A lone tryptophan marks one end of the binding site on the flagellar protein FliT from Acidihalobacter. From there, a strip of nonpolar side chains runs along the target's helices, bordered by glutamates and arginines.

The target sequence is: MQTRASRVDLLATLIRNARALLAEAARVSDWESLLAREEKLRHELSAVLADPIQSEEVAAVRIALQELLALNQQTVAIIENRMNEASSALQHVSLVQRAAQAYGHTANCSP

The starting design, a 66-residue minibinder, is: MEEELEEEVILAIALLIRWYIIVALRRLDRGDDDDDDDEDELEYLEKYFREYIRQYRERMRERERR

Predicted structure:
Amino acid sequence: MQTRASRVDLLATLIRNARALLAEAARVSDWESLLAREEKLRHELSAVLADPIQSEEVAAVRIALQELLALNQQTVAIIENRMNEASSALQHVSLVQRAAQAYGHTANCSP
Amino acid sequence: MEEELEEEVILAIALLIRWYIIVALRRLDRGDDDDDDDEDELEYLEKYFREYIRQYRERMRERERR
């Protein structure tokens, strides 16, 4: 019987994809390929987590998400380091912080 | 200049992925509590980054058409 992949199996695939993404980020030979992998990972992660997580899978899902977070943090660090070497990277590092702060006054923020 | 925008987009998506993971972990720890602040913040960031990614894709298509 061919059934849909379990959420944990899908997350394991995402972990493998995140490891490949990390390796590509360290090499940085094709920004378009890196972007495509990131967008796919973002999209698939959102889809995998769209349904409520059942209590029987909580422990496995937590472990998988912690692994993804660790891989993501390493990828972010590599990207930030390369951007710092290219100068102006400090603006890019604060991007999420500014977006989060702008959440409270989005209409009043101008360029 | 265009290389800085490409790196900025790539960093932005990586940070959005980080936010998705953090929110999901928070929900696991609290059960399925509906925290409107977390959902509103994630939705805002996703909307912001989607526009950024859209602009980047349009510039890449323009390059490919030449």

All structures and outcomes here are computed predictions, and none has been measured.

The binder lays its first helix along the strip, from Glu7 beside the target's Trp31 to Leu28 and Asp29 beside the target's Arg62. Its second helix makes more scattered contacts. Each round changes the template, meaning the best design so far, and is judged against it.

Round 1 changes binder Leu11 to Gln, Leu25 to Gln and Phe49 to Asp. The variant's predicted engagement with the target fades sharply. In the template, Leu11 rests on target Ile79 and Met83, Leu25 on target Arg62 and Leu65, and Phe49 on target Leu95. The variant cannot be placed reliably, so its contacts are unknown. Making three nonpolar contacts polar at once probably costs too much packing.

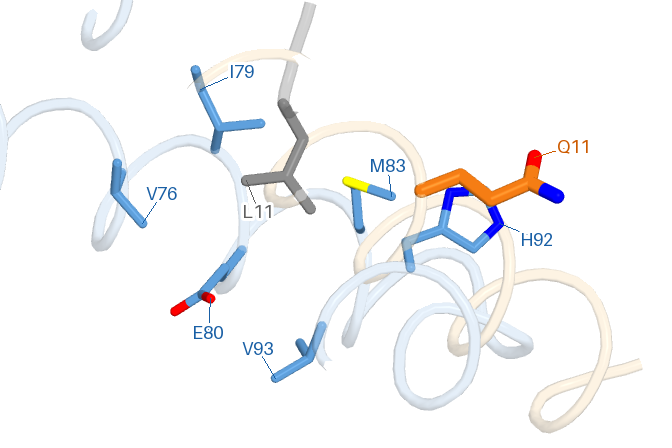
Leu11 to Gln, laid onto the template's pose, with the old side chain gray, the new one orange and target residues, including Ile79, Glu80 and Met83, blue. Throughout, dashed lines are the polar contacts of just the one model drawn; the text goes by what most predictions agree on, which may be fewer bonds.

Round 2 changes Leu16 to Ile, Leu28 to Phe and Met60 to Glu, and the computed call is worse. Again no dependable pose emerges. Binder Leu28 normally nestles among target Ile53, Val58, Val61 and Arg62, where a ring may be too bulky, while binder Glu60 would put an acid near target Glu32. Neither explanation is tested alone.

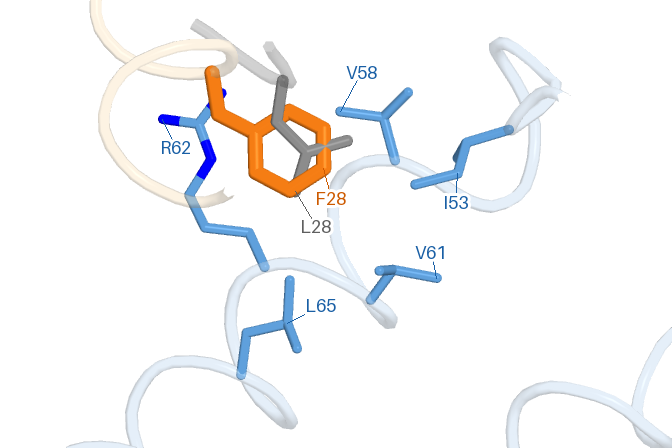
Leu28 to Phe, with target Ile53, Val58, Val61, Arg62 and Leu65.

Round 3 changes Glu7 to Met and Ile21 to Leu. The modelled interface is plausibly as stable as before. Binder Met7 keeps target Trp31 and Met83 and adds Arg82, while binder Leu21 keeps target Leu45, Leu68 and Leu69 but lets go of Leu65. Both cover much the same ground as before, and the starting design remains the template.

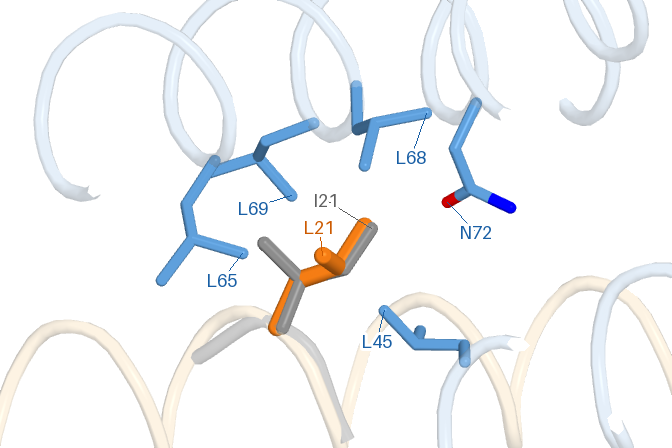
Ile21 to Leu, with target Leu45, Leu65, Leu68 and Leu69.

Round 4 changes Ala14 to Leu, Ile21 to Leu and Phe49 to Tyr. Predicted engagement likely intensifies. Binder Leu14 retains the backbone hydrogen bond to target Asn72 and reaches Thr75 and Val76, apparently filling space that alanine leaves empty. Binder Tyr49, with its added hydroxyl, hydrogen-bonds to target Glu39, whereas the phenylalanine lay against target Leu95. Leu21 packs as it does in round 3, which points toward the other two changes without separating them. All three enter the template.

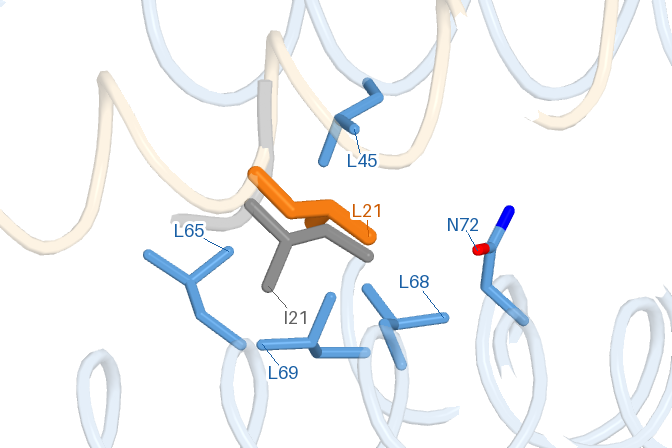
Ile21 to Leu, amid target Leu45, Leu65, Leu68, Leu69 and Asn72.

Round 5 changes Trp19 to Ala, Asp35 to Ser and Glu64 to Arg, and the computed call is better. Binder Ala19 touches target Tyr103, although the tryptophan had no lasting contact, and binder positions 35 and 64 have none before or after. Elsewhere, binder Glu4 meets target Ala86, and binder Tyr56 meets target Leu35. Removing a large ring may let the partners settle together, but the contacts give no firm explanation. All three changes carry forward.

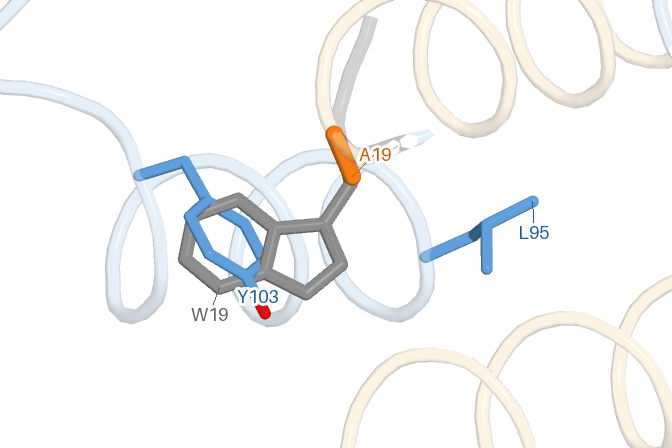
Trp19 to Ala, with target Leu95 and Tyr103.

Round 6 changes Glu6 to Val, Ile13 to Val and Asp33 to Glu. The modelled interface is plausibly less stable. Binder Val6 adds packing against target Leu35 but cannot keep the hydrogen bond to Trp31. Binder Ile13 spans target Glu38, Glu39 and Arg42, whereas the shorter valine reaches only Glu38. The salt bridge from binder Glu7 to target Arg82 also goes. Loop position 33 stays clear of the target, so the valines are the likelier causes.

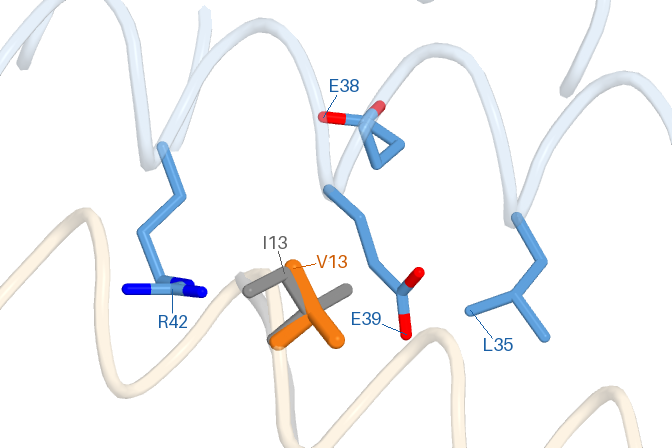
Ile13 to Val, with target Leu35, Glu38, Glu39 and Arg42.

Round 7 changes Met1 to Leu, Leu14 to Thr and Glu41 to Trp. Engagement is predicted to fade. Binder Thr14 trades packing on target Glu38 for a hydrogen bond to it. Binder Trp41 loses target Ala102, keeps Tyr103 and bonds to the backbone of Ala99, while the binder's first residue remains uninvolved. New hydrogen bonds need not help, since polar groups must shed water to form them, and leucine's bulk may be worth more here.

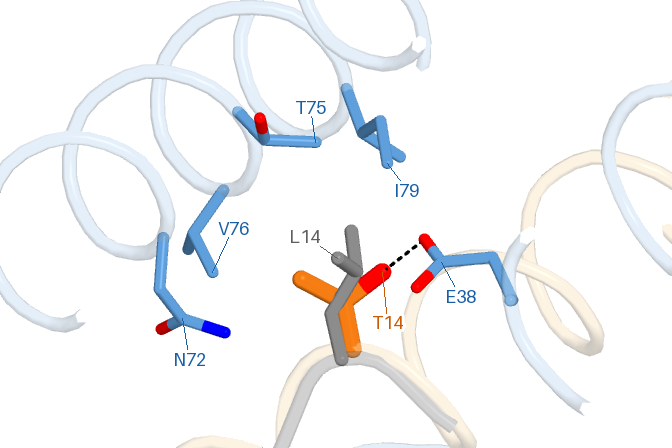
Leu14 to Thr, with target Glu38, Asn72, Thr75 and Val76.

Round 8 changes Glu4 to Met, Leu25 to Lys and Leu42 to Phe, and the computed call is no real difference. Binder Met4 leaves target Ala86 and Ser87, and binder Lys25 keeps target Gln66 but loses Arg62 and Leu65. Meanwhile, binder Phe42 settles against target Arg42. Gains and losses may cancel, and the template stands.

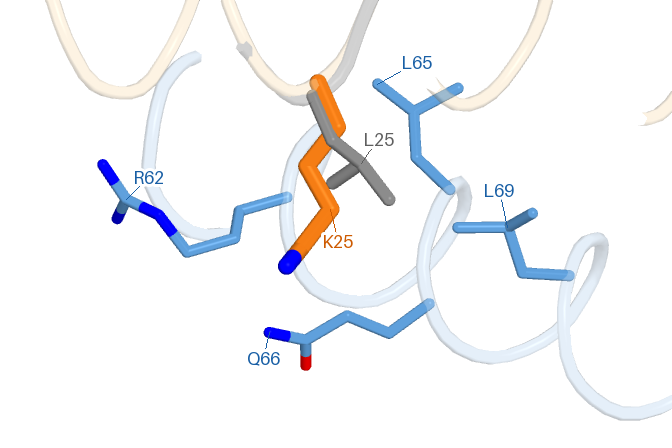
Leu25 to Lys, with target Arg62, Leu65, Gln66 and Leu69.

Round 9 changes Glu8 to Arg, Leu21 to Arg and Glu41 to Ile. The interface is predicted to be far less stable, with no trustworthy pose. In the template, Glu8 contacts target Met83 and His92, and Glu41 contacts target Ala102 and Tyr103. Binder Leu21 sits among target Leu45, Leu68 and Leu69, and putting a charge into that oily cluster is the most plausible source of trouble.

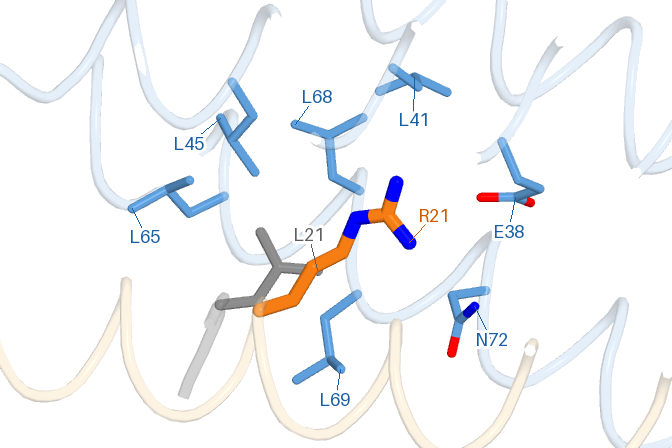
Leu21 to Arg, with target Leu41, Leu45, Leu65, Leu68 and Leu69.

Round 10 changes Ala12 to Ile, Leu14 to Val and Leu21 to Lys. Predicted engagement falls steeply, and the binder's placement is uncertain. Ala12 has no regular partner to lose, while valine shortens the side chain that covers target Glu38, Thr75 and Val76. Lysine again brings a charge to the target's leucine cluster, echoing round 9, though neither round isolates it.

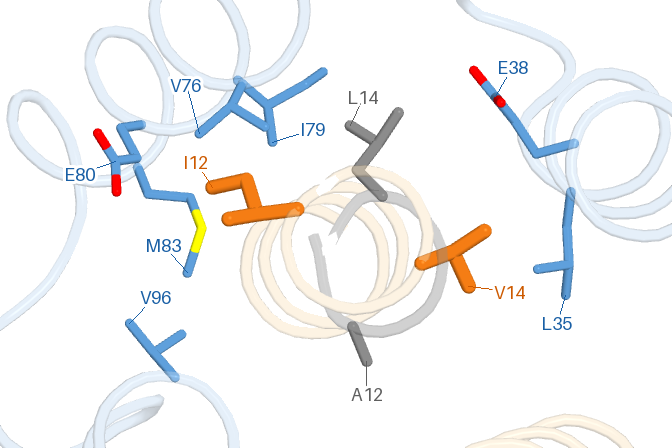
Leu14 to Val and Ala12 to Ile, laid onto the template's pose, with target residues including Glu38, Val76, Ile79 and Met83.

Round 11 changes Val9 to Met, Leu16 to Ile and Ala19 to His, and the computed call is worse. Binder positions 9 and 16 keep their respective partners, target Leu35 and Arg42, but His19 loses target Tyr103. Polar links also disappear elsewhere: binder Arg18 to target Asn72, binder Glu46 to target Arg42, and binder Arg57 to target Glu39. This suggests a shift in seating that cannot be traced to one change.

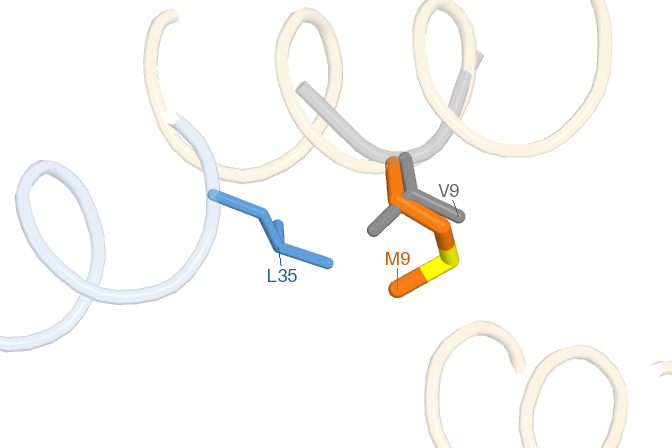
Val9 to Met, with target Leu35.

Round 12 changes Ile13 to Val and Leu16 to Ile. The modelled interface is plausibly less stable. Binder Val13 again withdraws from target Glu39 and Arg42, and the bridge from binder Glu7 to target Arg82 again breaks. Binder Ile16 still touches target Arg42, so the visible local loss is at position 13. Still, isoleucine branches close to the backbone and suits a helix less well than leucine, so it may contribute.

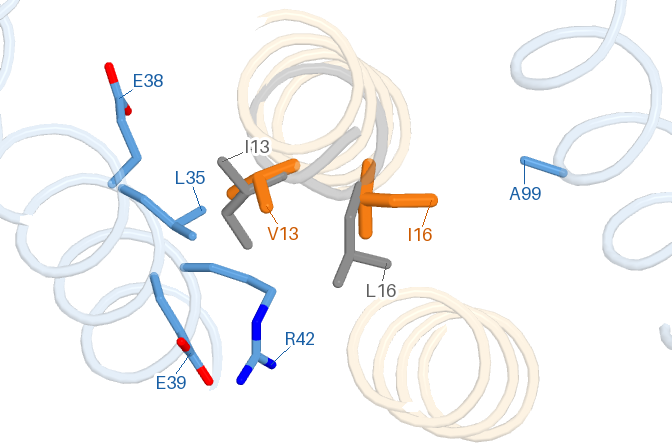
Ile13 to Val and Leu16 to Ile, with target Leu35, Glu38, Glu39 and Arg42.

Round 13 changes binder Glu7 to Gln and Leu45 to Ala. Predicted engagement likely intensifies. Gln7 stays on target Trp31 and Met83 but gives up the salt bridge to Arg82, and Ala45 drops a glancing contact with target Tyr103. Elsewhere, binder Glu6, Tyr20 and Leu21 gain packing on target Leu35, Leu45 and Leu65, respectively. A closer nonpolar fit along the first helix may outweigh the polar links lost. Both changes join the template.

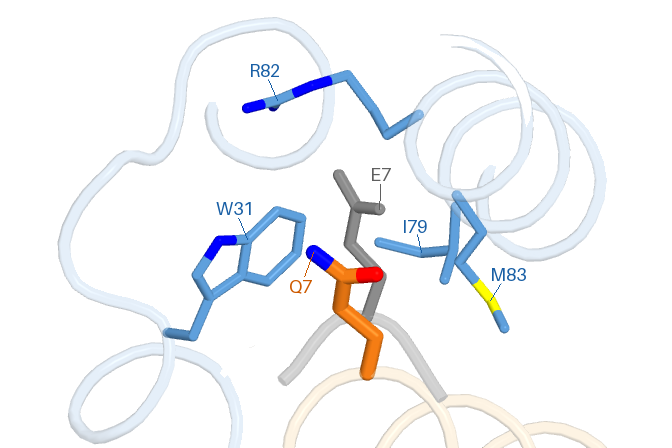
Glu7 to Gln, with target Trp31, Ile79, Arg82 and Met83.

Round 14 changes Ile13 to Val, Leu15 to Arg and Asp40 to Ala, and the computed call is about even. Binder Val13 loses target Leu35 and Glu39 but this time holds Arg42 as well as Glu38. Binder Arg15 forms a salt bridge with target Glu80 where leucine had no stable contact, perhaps offsetting the smaller valine. Binder position 40 stays out of the interface, and the template is unchanged.

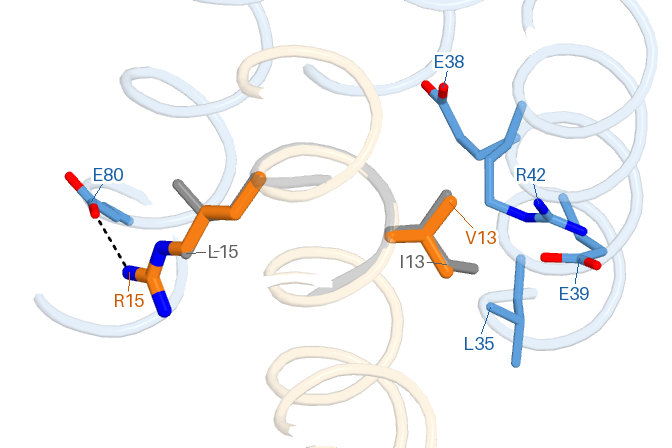
Ile13 to Val and Leu15 to Arg, with target Leu35, Glu38, Glu39, Arg42 and Glu80.

Round 15 changes Glu6 to Val, Arg18 to Gln and Val23 to Ile. The modelled interface is plausibly much less stable. Binder Val6 keeps target Trp31 and Leu35 and removes a negative charge near Glu32. Binder position 18 only grazes the target before and after, and position 23 makes no lasting contact. The contacts do not explain so large a drop.

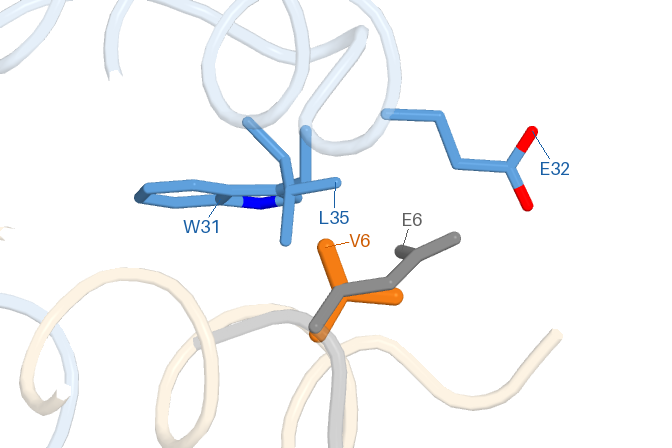
Glu6 to Val, with target Trp31, Glu32 and Leu35.

Round 16 changes Ile22 to Trp, Leu25 to Trp and Leu28 to Ser. Engagement is expected to fade. The tryptophans find no new partners: Trp22 stays on target Leu69, and Trp25 adds a backbone hydrogen bond to target Arg62 but loses Gln66. Binder Ser28 also bonds to that arginine, yet vacates the pocket formed by target Ile53, Val58 and Val61. The lost nonpolar packing probably outweighs the new bonds.

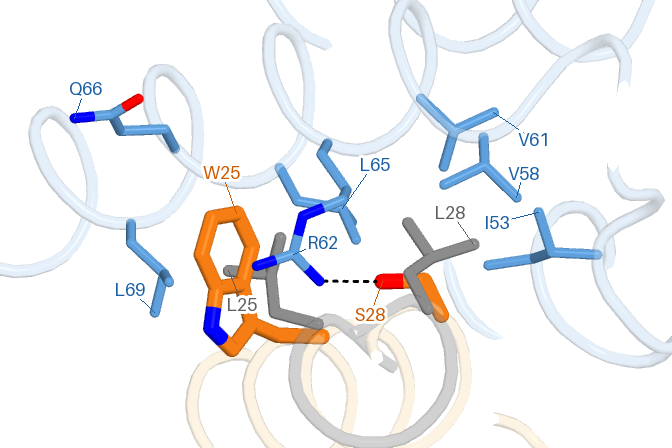
Leu28 to Ser and Leu25 to Trp, with target Ile53, Val58, Val61, Arg62, Leu65 and Gln66.

Round 17 changes Leu14 to Met and Tyr49 to Trp, and the computed call is far worse. Binder Met14 keeps most of leucine's contacts but loses target Ile79. Binder Trp49 still lies against target Glu39, without tyrosine's hydrogen bonds to Glu39 and Arg42, and binder Tyr20 loses its hold on that arginine too. The breakup of this polar network is a reasonable explanation, although methionine may share the blame.

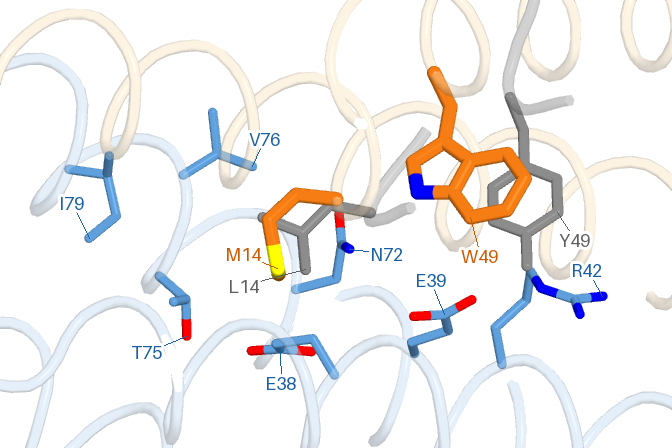
Leu14 to Met and Tyr49 to Trp, with target Glu38, Glu39, Arg42, Asn72, Thr75, Val76 and Ile79.

The best design overall is the template from round 13, which is predicted to be far better than the start. It carries Glu7 to Gln, Ala14 to Leu, Trp19 to Ala, Ile21 to Leu, Asp35 to Ser, Leu45 to Ala, Phe49 to Tyr and Glu64 to Arg, and its interface is modelled with confidence.

Its sequence is: MEEELEQEVILAILLLIRAYLIVALRRLDRGDDDSDDDEDELEYAEKYYREYIRQYRERMRERRRR

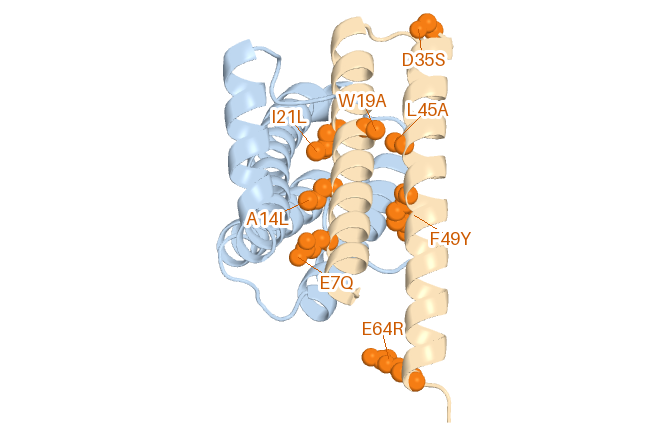
The whole final complex, with the target pale blue, the binder pale orange and the side chains that differ from the start as orange spheres.

The predictions favor a binder helix that fills FliT's nonpolar strip with well-fitted aliphatic side chains, though every preference is inferred from changes made in groups. Binder Ile10 covers target Trp31, Leu34 and Leu35, with Gln7 alongside. Binder Leu14 lies on target Thr75, Val76 and Ile79, binder Leu21 occupies the target's leucine cluster, and binder Leu28 fills the pocket by target Ile53, Val58 and Val61. Isoleucine is the safer choice at binder position 13, leucine at 16 and alanine at 19. Position 25 appears more forgiving, accepting lysine in one combination.

Along the charged border, the predictions favor binder Tyr49 bonding to target Glu39 and Arg42, with binder Tyr20 holding the same arginine. They disfavor combinations that put a charge at binder position 21, serine or phenylalanine at 28, threonine, valine or methionine at 14, valine at 6, or aspartate or tryptophan at 49. In these models, a polar contact looks most useful when it adds to good packing, and a poor bargain when it replaces the packing at the heart of the strip.